# Reshaping a nanobody against TonB

The target is the energy transducer TonB from Nitrospira, possibly a single domain of it: MPSIRESIRLVNRPTPRAREAIVSRILHADYGWLAEMLFAKVEQSKRYPTFAKSRRWQGNVMLQAVIHEDGSISDITIVTPSGHSILDLDAVALLEQASPVQLKYPLGQSHVVVHIPIGYRLE

The starting nanobody, numbered sequentially like the target: QVQLVESGGGLVQAGGSLRLSCAASGRISDINFYGWFRQAQGKEREFVATITRISGIAYYTNSVKGRFTISRDDATNTVYLQMNSLKPEDTAIYYCAAERPGYLGDFLDSSYYSYWGQGTQVTVSS

Here is the predicted structure of the unmutated complex.
């Protein structure tokens, strides 16, 4: 089973001065709660696409998305396709269905750009 | 539950254009994919194009790439198929389809779509 939690990374940066103040505070911050919420939402919808499973298609999709302060997810793009369009579109649909996430804590900025690998592996 | 109504079919000369519309209504908030399929007389229904509901990421069968564009208008819950450079082999009944979360990822196979329109005829004369 793929793990979205291990993949979430902060790539967005505010203005230089504001970034320095936020980085100082964020160095002790933990977005583990966001990873857990995204993981749970994706897992609610996660299943191996039947056609891909029968063809034994596997691969990893790297998505990029924007997570907003209101929990909405936008601007989903395929950064690295898996090699199989059915897996790529399944990954996009999974992330779309996770929106909105109910943010347990404020993000500390208007949005966060994340890279999310979703893996499709058969035993 | 989900109703799909196609319009915009008709007769057109080869090289011409048509724009198909599919108005979606009902419980559409959990639709993952919208798609277009077509069926020519005496042939199996075949996949044409699909689009993800929110992000608008599209996939096309090879024979229509570069000629057809699938799109969605969120404000009107309408899916479009812009068909340019039409060929006689594009003649078919075109069907709009939609899939809920329980059928994730099998957008190429018509048997996995839960909701269908009644179809609209497209005829391309040579």

All structures and binding effects are predictions, not measurements, and may be mistaken.

## Mutant 1

The binder's Asn32 and Phe33, in CDR1, both become Leu; neither has reliable contacts, since the start cannot be docked confidently. The predicted binding outlook is strongly positive, making this the working design. Leu32 rests against the target's helical Ala93, Glu96 and Gln97, while Leu33 grazes Leu89. Leu32 plausibly supplies a nonpolar anchor, though the replacements arrive together.

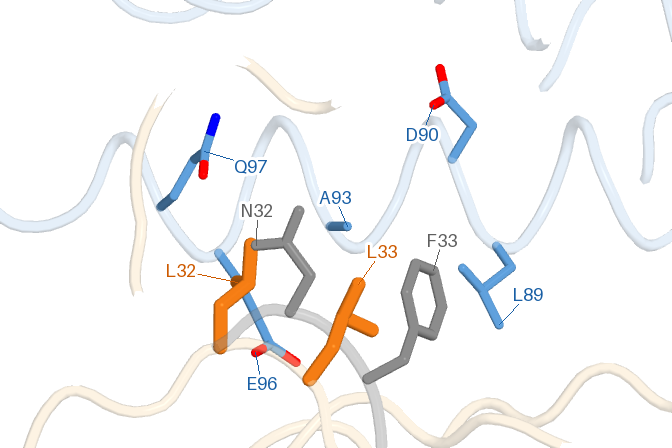
Asn32 to Leu and Phe33 to Leu near target Leu89, Ala93, Glu96 and Gln97, with old side chains gray, new ones orange and the target blue. Each close-up shows one of several predicted models, with close polar atoms joined by dashes; only those that persist from model to model count as bonds in the text.

## Mutant 2

Leu32 returns to Asn, and Ala58, which brushes the target's Leu89, goes to Leu. The modelled hold is far looser, with no dependable pose. Lost packing at 32 or crowding at 58 could be responsible.

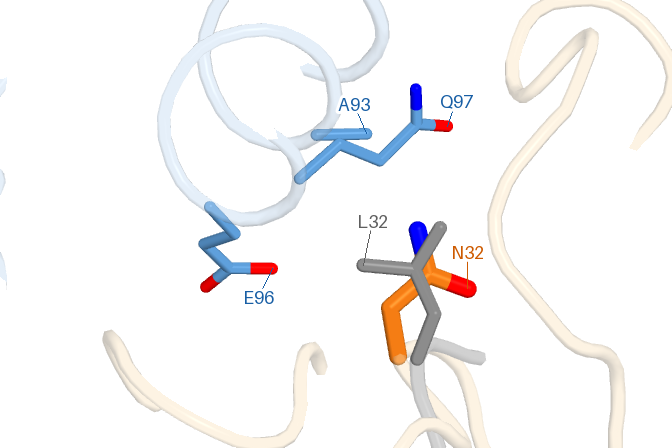
Leu32 to Asn beside target Ala93, Glu96 and Gln97.

## Mutant 3

Leu32 goes to Pro, and Ser55, which hydrogen-bonds to the target's Glu96 through backbone and side chain, to Leu. Predicted binding moves sharply downward, and docking becomes uncertain. Leucine lacks serine's hydroxyl, and proline may distort CDR1.

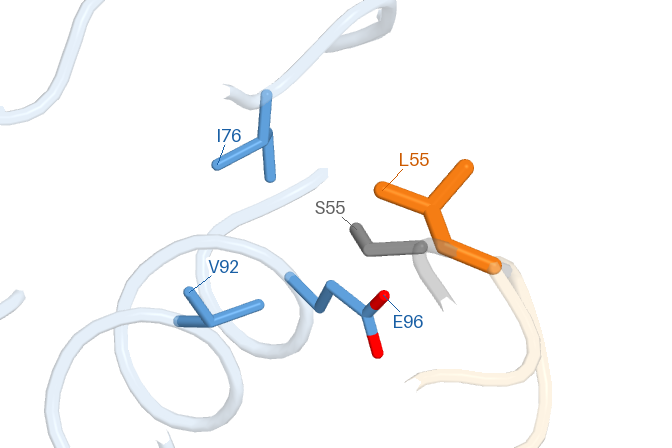
Ser55 to Leu near target Ile76, Val92 and Glu96.

## Mutant 4

The replacements are Thr52 to Arg, Ser55 to Ile and Phe107 to Val. Thr52 touches the target's Leu89 and Ala93 and, like Ser55, hydrogen-bonds to Glu96; Phe107 covers Ile86, Leu89 and Asp90. The binder is expected to bind much worse and finds no convincing pose. Arginine may be too bulky against the helix, and another hydroxyl disappears at 55.

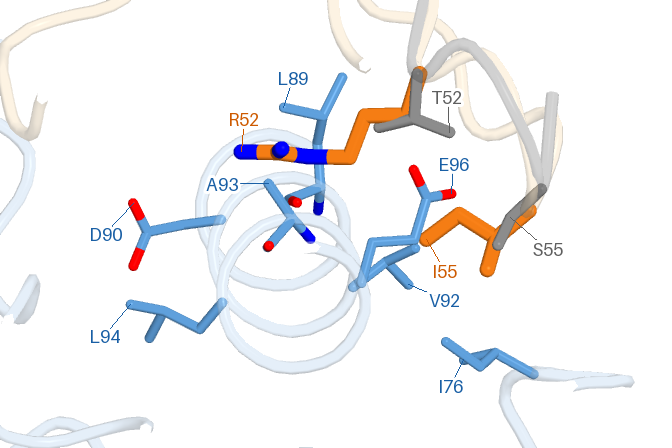
Thr52 to Arg and Ser55 to Ile, overlaid on the earlier pose, near target Leu89, Ala93 and Glu96.

## Mutant 5

Thr52 goes to Val, and Leu108, lying against the target's Phe51 and Ile86, to Ile. Predicted binding improves, and both replacements enter the working design. Ile108 keeps the same partners. Val52 gives up the hydrogen bond but packs against Leu89, Val92, Ala93 and Glu96, while the binder's Ile57 leaves Leu89. A methyl may suit this largely nonpolar patch better than a hydroxyl.

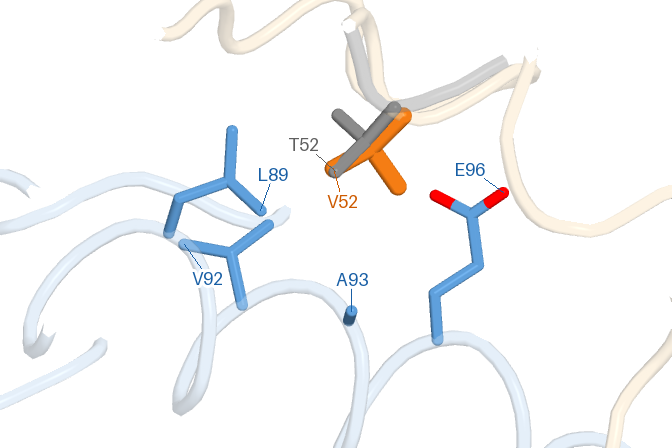
Thr52 to Val against target Leu89, Val92, Ala93 and Glu96.

## Mutant 6

Leu32 goes to Ser, Leu33 to Tyr and Tyr103 to Trp. The leucines meet the target's helix, and Tyr103 touches its Ser45 and Arg47. The computed outlook is strongly negative, with no reliable docking. Serine offers little packing surface, and either larger ring might fit poorly.

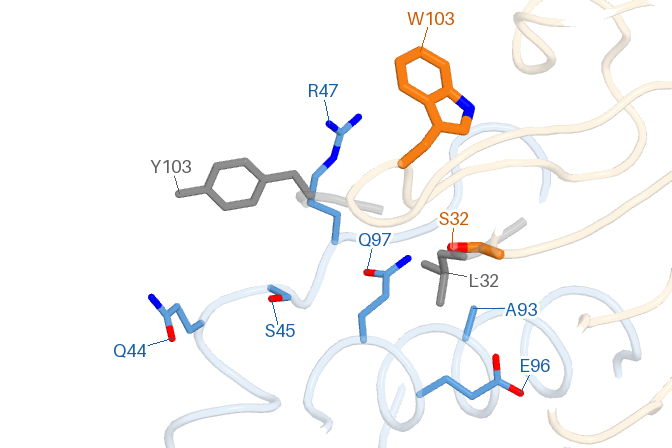
Leu32 to Ser and Tyr103 to Trp near target Ser45, Arg47, Ala93 and Gln97.

## Mutant 7

Val52, on the nonpolar patch, goes to Leu, and Ile108, on the target's Phe51 and Ile86, to Val. The predicted hold is much looser. Leu52 retains valine's partners, but Val108 makes no steady contact, and the binder's Leu32 slips off Ala93 and Glu96. Position 108 may now be too short, or Leu52 may displace its neighbours.

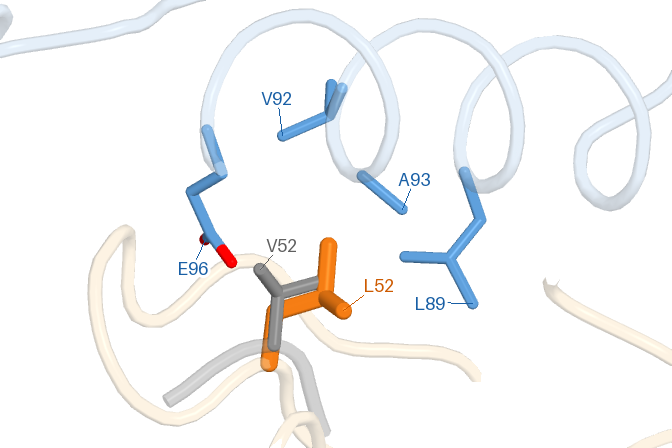
Val52 to Leu against target Leu89, Val92, Ala93 and Glu96.

## Mutant 8

Ile28 goes to Thr, Pro101 to Arg and Phe107 to Val. Ile28 has no steady partner, Pro101 touches the target's Gln97, and Phe107 covers Ile86, Leu89 and Asp90. Modelled binding moves upward, so all three join the working design.

Arg101 adds hydrogen bonds to the backbone of Gln97 and Ser99. Helix ends expose carbonyls that suit arginine, which may explain the gain, though it is not isolated. Thr28 makes no steady contact, Val107 keeps only Leu89, Ile108 loses Ile86, and Ile57 regains Leu89.

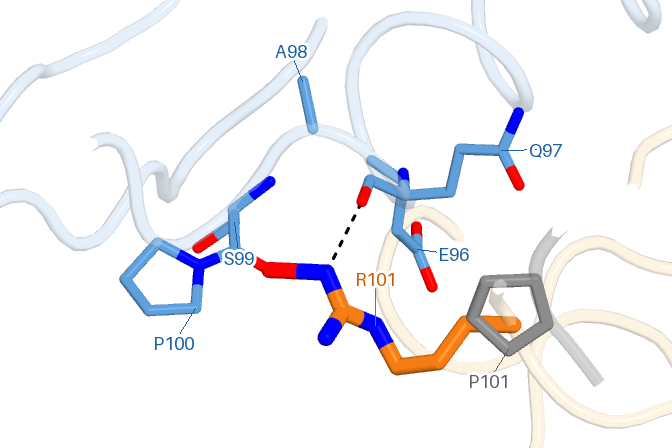
Pro101 to Arg near target Gln97, Ala98 and Ser99.

## Mutant 9

Leu33, skimming the target's Leu89, goes to Ala, and Gly102, whose backbone hydrogen-bonds to Gln97, to Ile. The binder is predicted to bind far worse, without a settled pose. Isoleucine may not fit where glycine approaches so closely, or Leu33 may support the binder's loops.

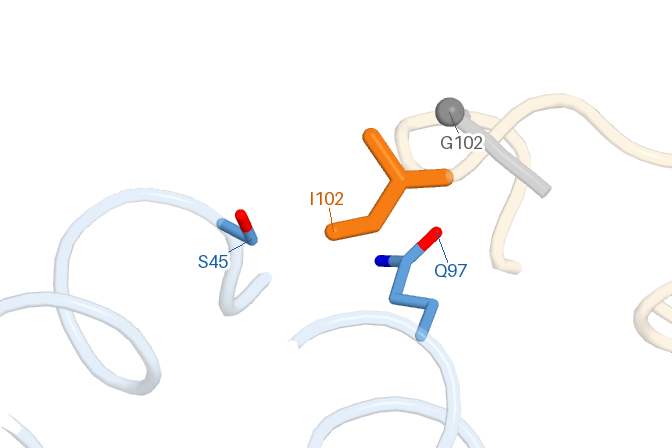
Gly102 to Ile, overlaid on the earlier pose, near target Ser45 and Gln97.

## Mutant 10

Ile54 goes to Val and Ile108 to Ala. Ile54 meets the target's Glu96 through packing and a backbone hydrogen bond; Ile108 touches Phe51. Computed binding is greatly reduced, and docking is unreliable. Both replacements remove nonpolar surface, a likely cost.

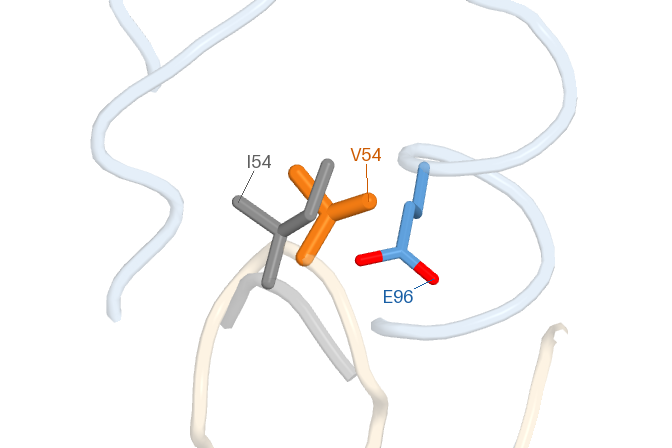
Ile54 to Val beside target Glu96.

## Mutant 11

Val52 goes to Thr, Val107 to Phe and Ile108 to Pro, at positions touching the target's nonpolar patch, Leu89 and Phe51 respectively. The predicted outlook is strongly negative. Thr52 recovers the Glu96 hydrogen bond but loses Ala93, Phe107 adds Ile86, and Pro108 trades Phe51 for Ile86. The binder's Leu32 also leaves Glu96. The new contacts apparently cannot replace the lost packing.

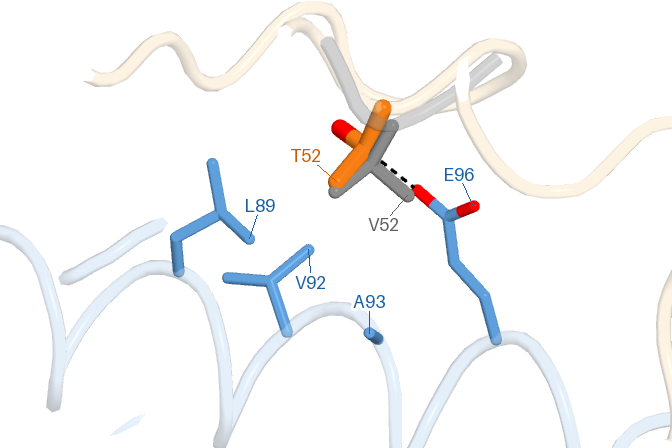
Val52 to Thr near target Leu89, Val92, Ala93 and Glu96.

## Mutant 12

Leu32, on the target's helix, goes to Gln, and Tyr103, which packs and hydrogen-bonds with its Arg47, to Arg. The expected hold is far looser, and no trustworthy pose emerges. Glutamine makes a nonpolar contact polar, and the two arginines may repel.

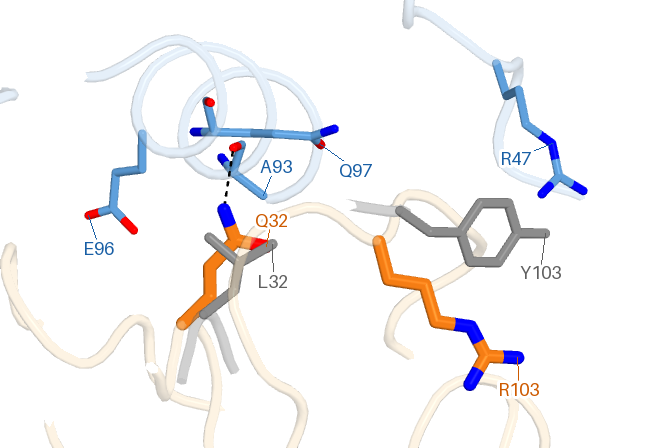
Leu32 to Gln and Tyr103 to Arg near target Arg47, Ala93, Glu96 and Gln97.

## Mutant 13

Leu33 goes to Asn and Ala58 to Val; both only graze the target's Leu89. Predicted binding heads steeply downward, with no clear docking. Such light contacts do not explain this, so loop shape may matter.

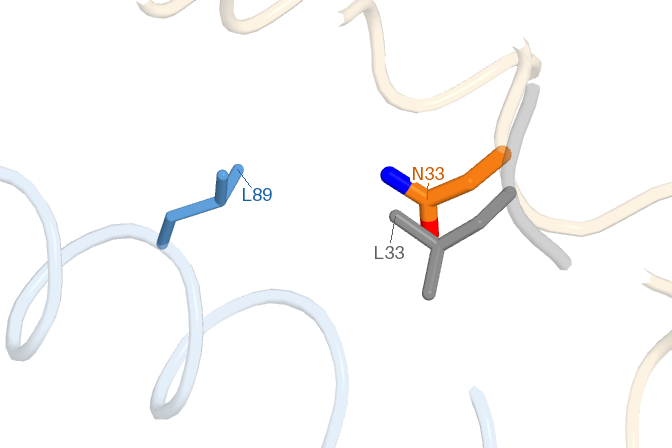
Leu33 to Asn near target Leu89.

## Mutant 14

Val52, on the nonpolar patch, goes to Thr, and Ile108, on the target's Phe51, to Gln. The binder is modelled as binding worse. Thr52 hydrogen-bonds to Glu96, Gln108 still touches Phe51, and the binder's Asp106 gains hydrogen bonds to the target's Thr50. Burying polar groups may cost more than these bonds repay.

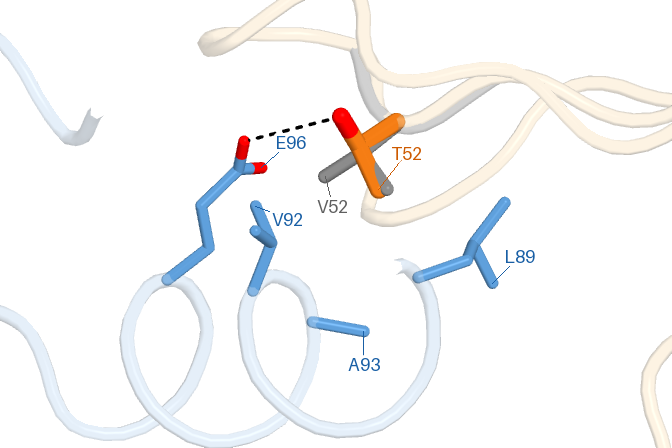
Val52 to Thr among target Leu89, Val92, Ala93 and Glu96.

## Mutant 15

Leu104, against the target's Asp90, Ala93 and Leu94, goes to Thr, and Asp106, brushing its Thr50 and Phe51, to Glu. Predicted binding is essentially unchanged, and the working design stays. Thr104 merely grazes Arg47, but Glu106 hydrogen-bonds to the target's Thr50, and the binder's Tyr103 picks up Asp90 and Ala93. Gains and losses may cancel.

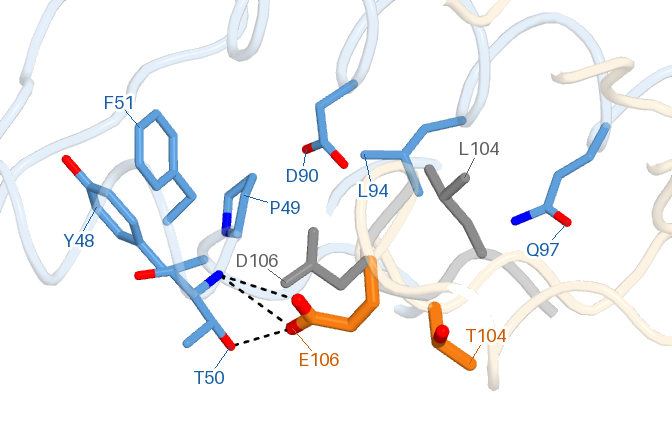
Leu104 to Thr and Asp106 to Glu near target Thr50, Phe51, Asp90 and Leu94.

## Mutant 16

Leu32 goes to Pro, Ile57 to Phe and Tyr59 to Ile. Leu32 lies on the target's helix, Ile57 on Ile78, Leu89 and Val92, and Tyr59 on Ser85 and Ile86. The computed outlook is strongly negative. Phe57 adds Asp88 and Ile59 adds Leu89, but Pro32 keeps only Gln97, and the binder's Arg101 loses its packing and hydrogen bonds. Losses around the helix end probably dominate.

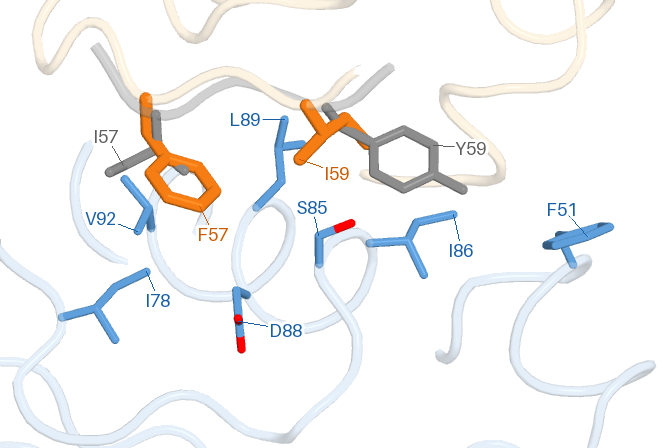
Ile57 to Phe and Tyr59 to Ile near target Ile78, Ile86, Asp88 and Leu89.

## Mutant 17

Tyr103, hydrogen-bonded to the target's Arg47, goes to Phe, and Asp106, lightly touching its Thr50 and Phe51, to Leu. The predicted hold is much looser. Both new residues only skim the target, and the binder's Arg101 and Leu104 stop packing against Gln97 and Asp90 respectively. Losing the hydroxyl or the charge may unsettle CDR3.

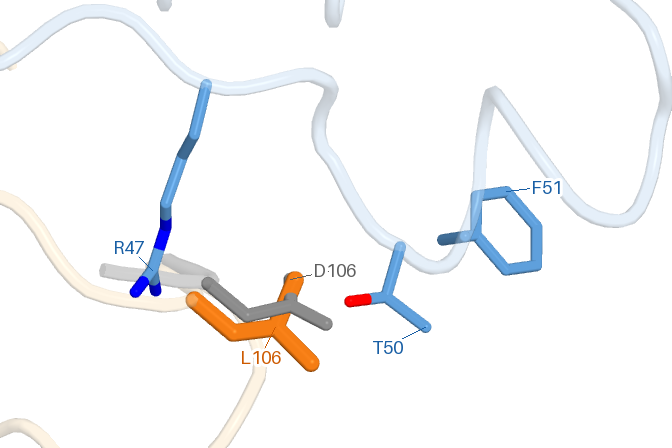
Asp106 to Leu near target Arg47, Thr50 and Phe51.

## What the target wants

Mutant 8 is the best overall, with a confidently modelled interface and far better predicted binding than the start. It carries Thr28, Leu32, Leu33, Val52, Arg101, Val107 and Ile108.

Its sequence: QVQLVESGGGLVQAGGSLRLSCAASGRTSDILLYGWFRQAQGKEREFVATIVRISGIAYYTNSVKGRFTISRDDATNTVYLQMNSLKPEDTAIYYCAAERRGYLGDVIDSSYYSYWGQGTQVTVSS

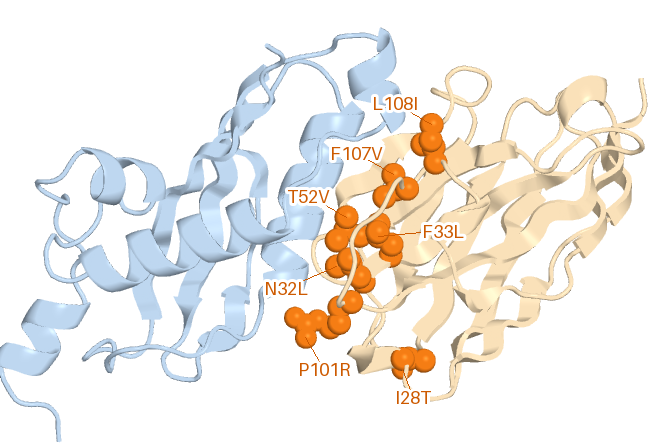
The final complex, with the target pale blue, the binder pale orange and side chains differing from the start as orange spheres.

The predictions favor aliphatic cover for the target's helix from Leu89 to Gln97, supplied by the binder's Leu32, Val52, Ile57 and Val107, with Tyr59 on Ile86 and Ile108 on Phe51. Around this core they favor specific hydrogen bonds: Ser55 and the Ile54 backbone to Glu96, Arg101 and the Gly102 backbone to the helix end, and Tyr103 to Arg47. Positions 104 and 106 appear more adaptable, at least as Thr and Glu together.

Because replacements always come in groups, individual preferences remain inferences. The predictions argue against polar residues or proline at 32 and 108, shortening 108, and added bulk at 52, 58 or 102. They also favor keeping Leu33 and the hydroxyls at 55 and 103.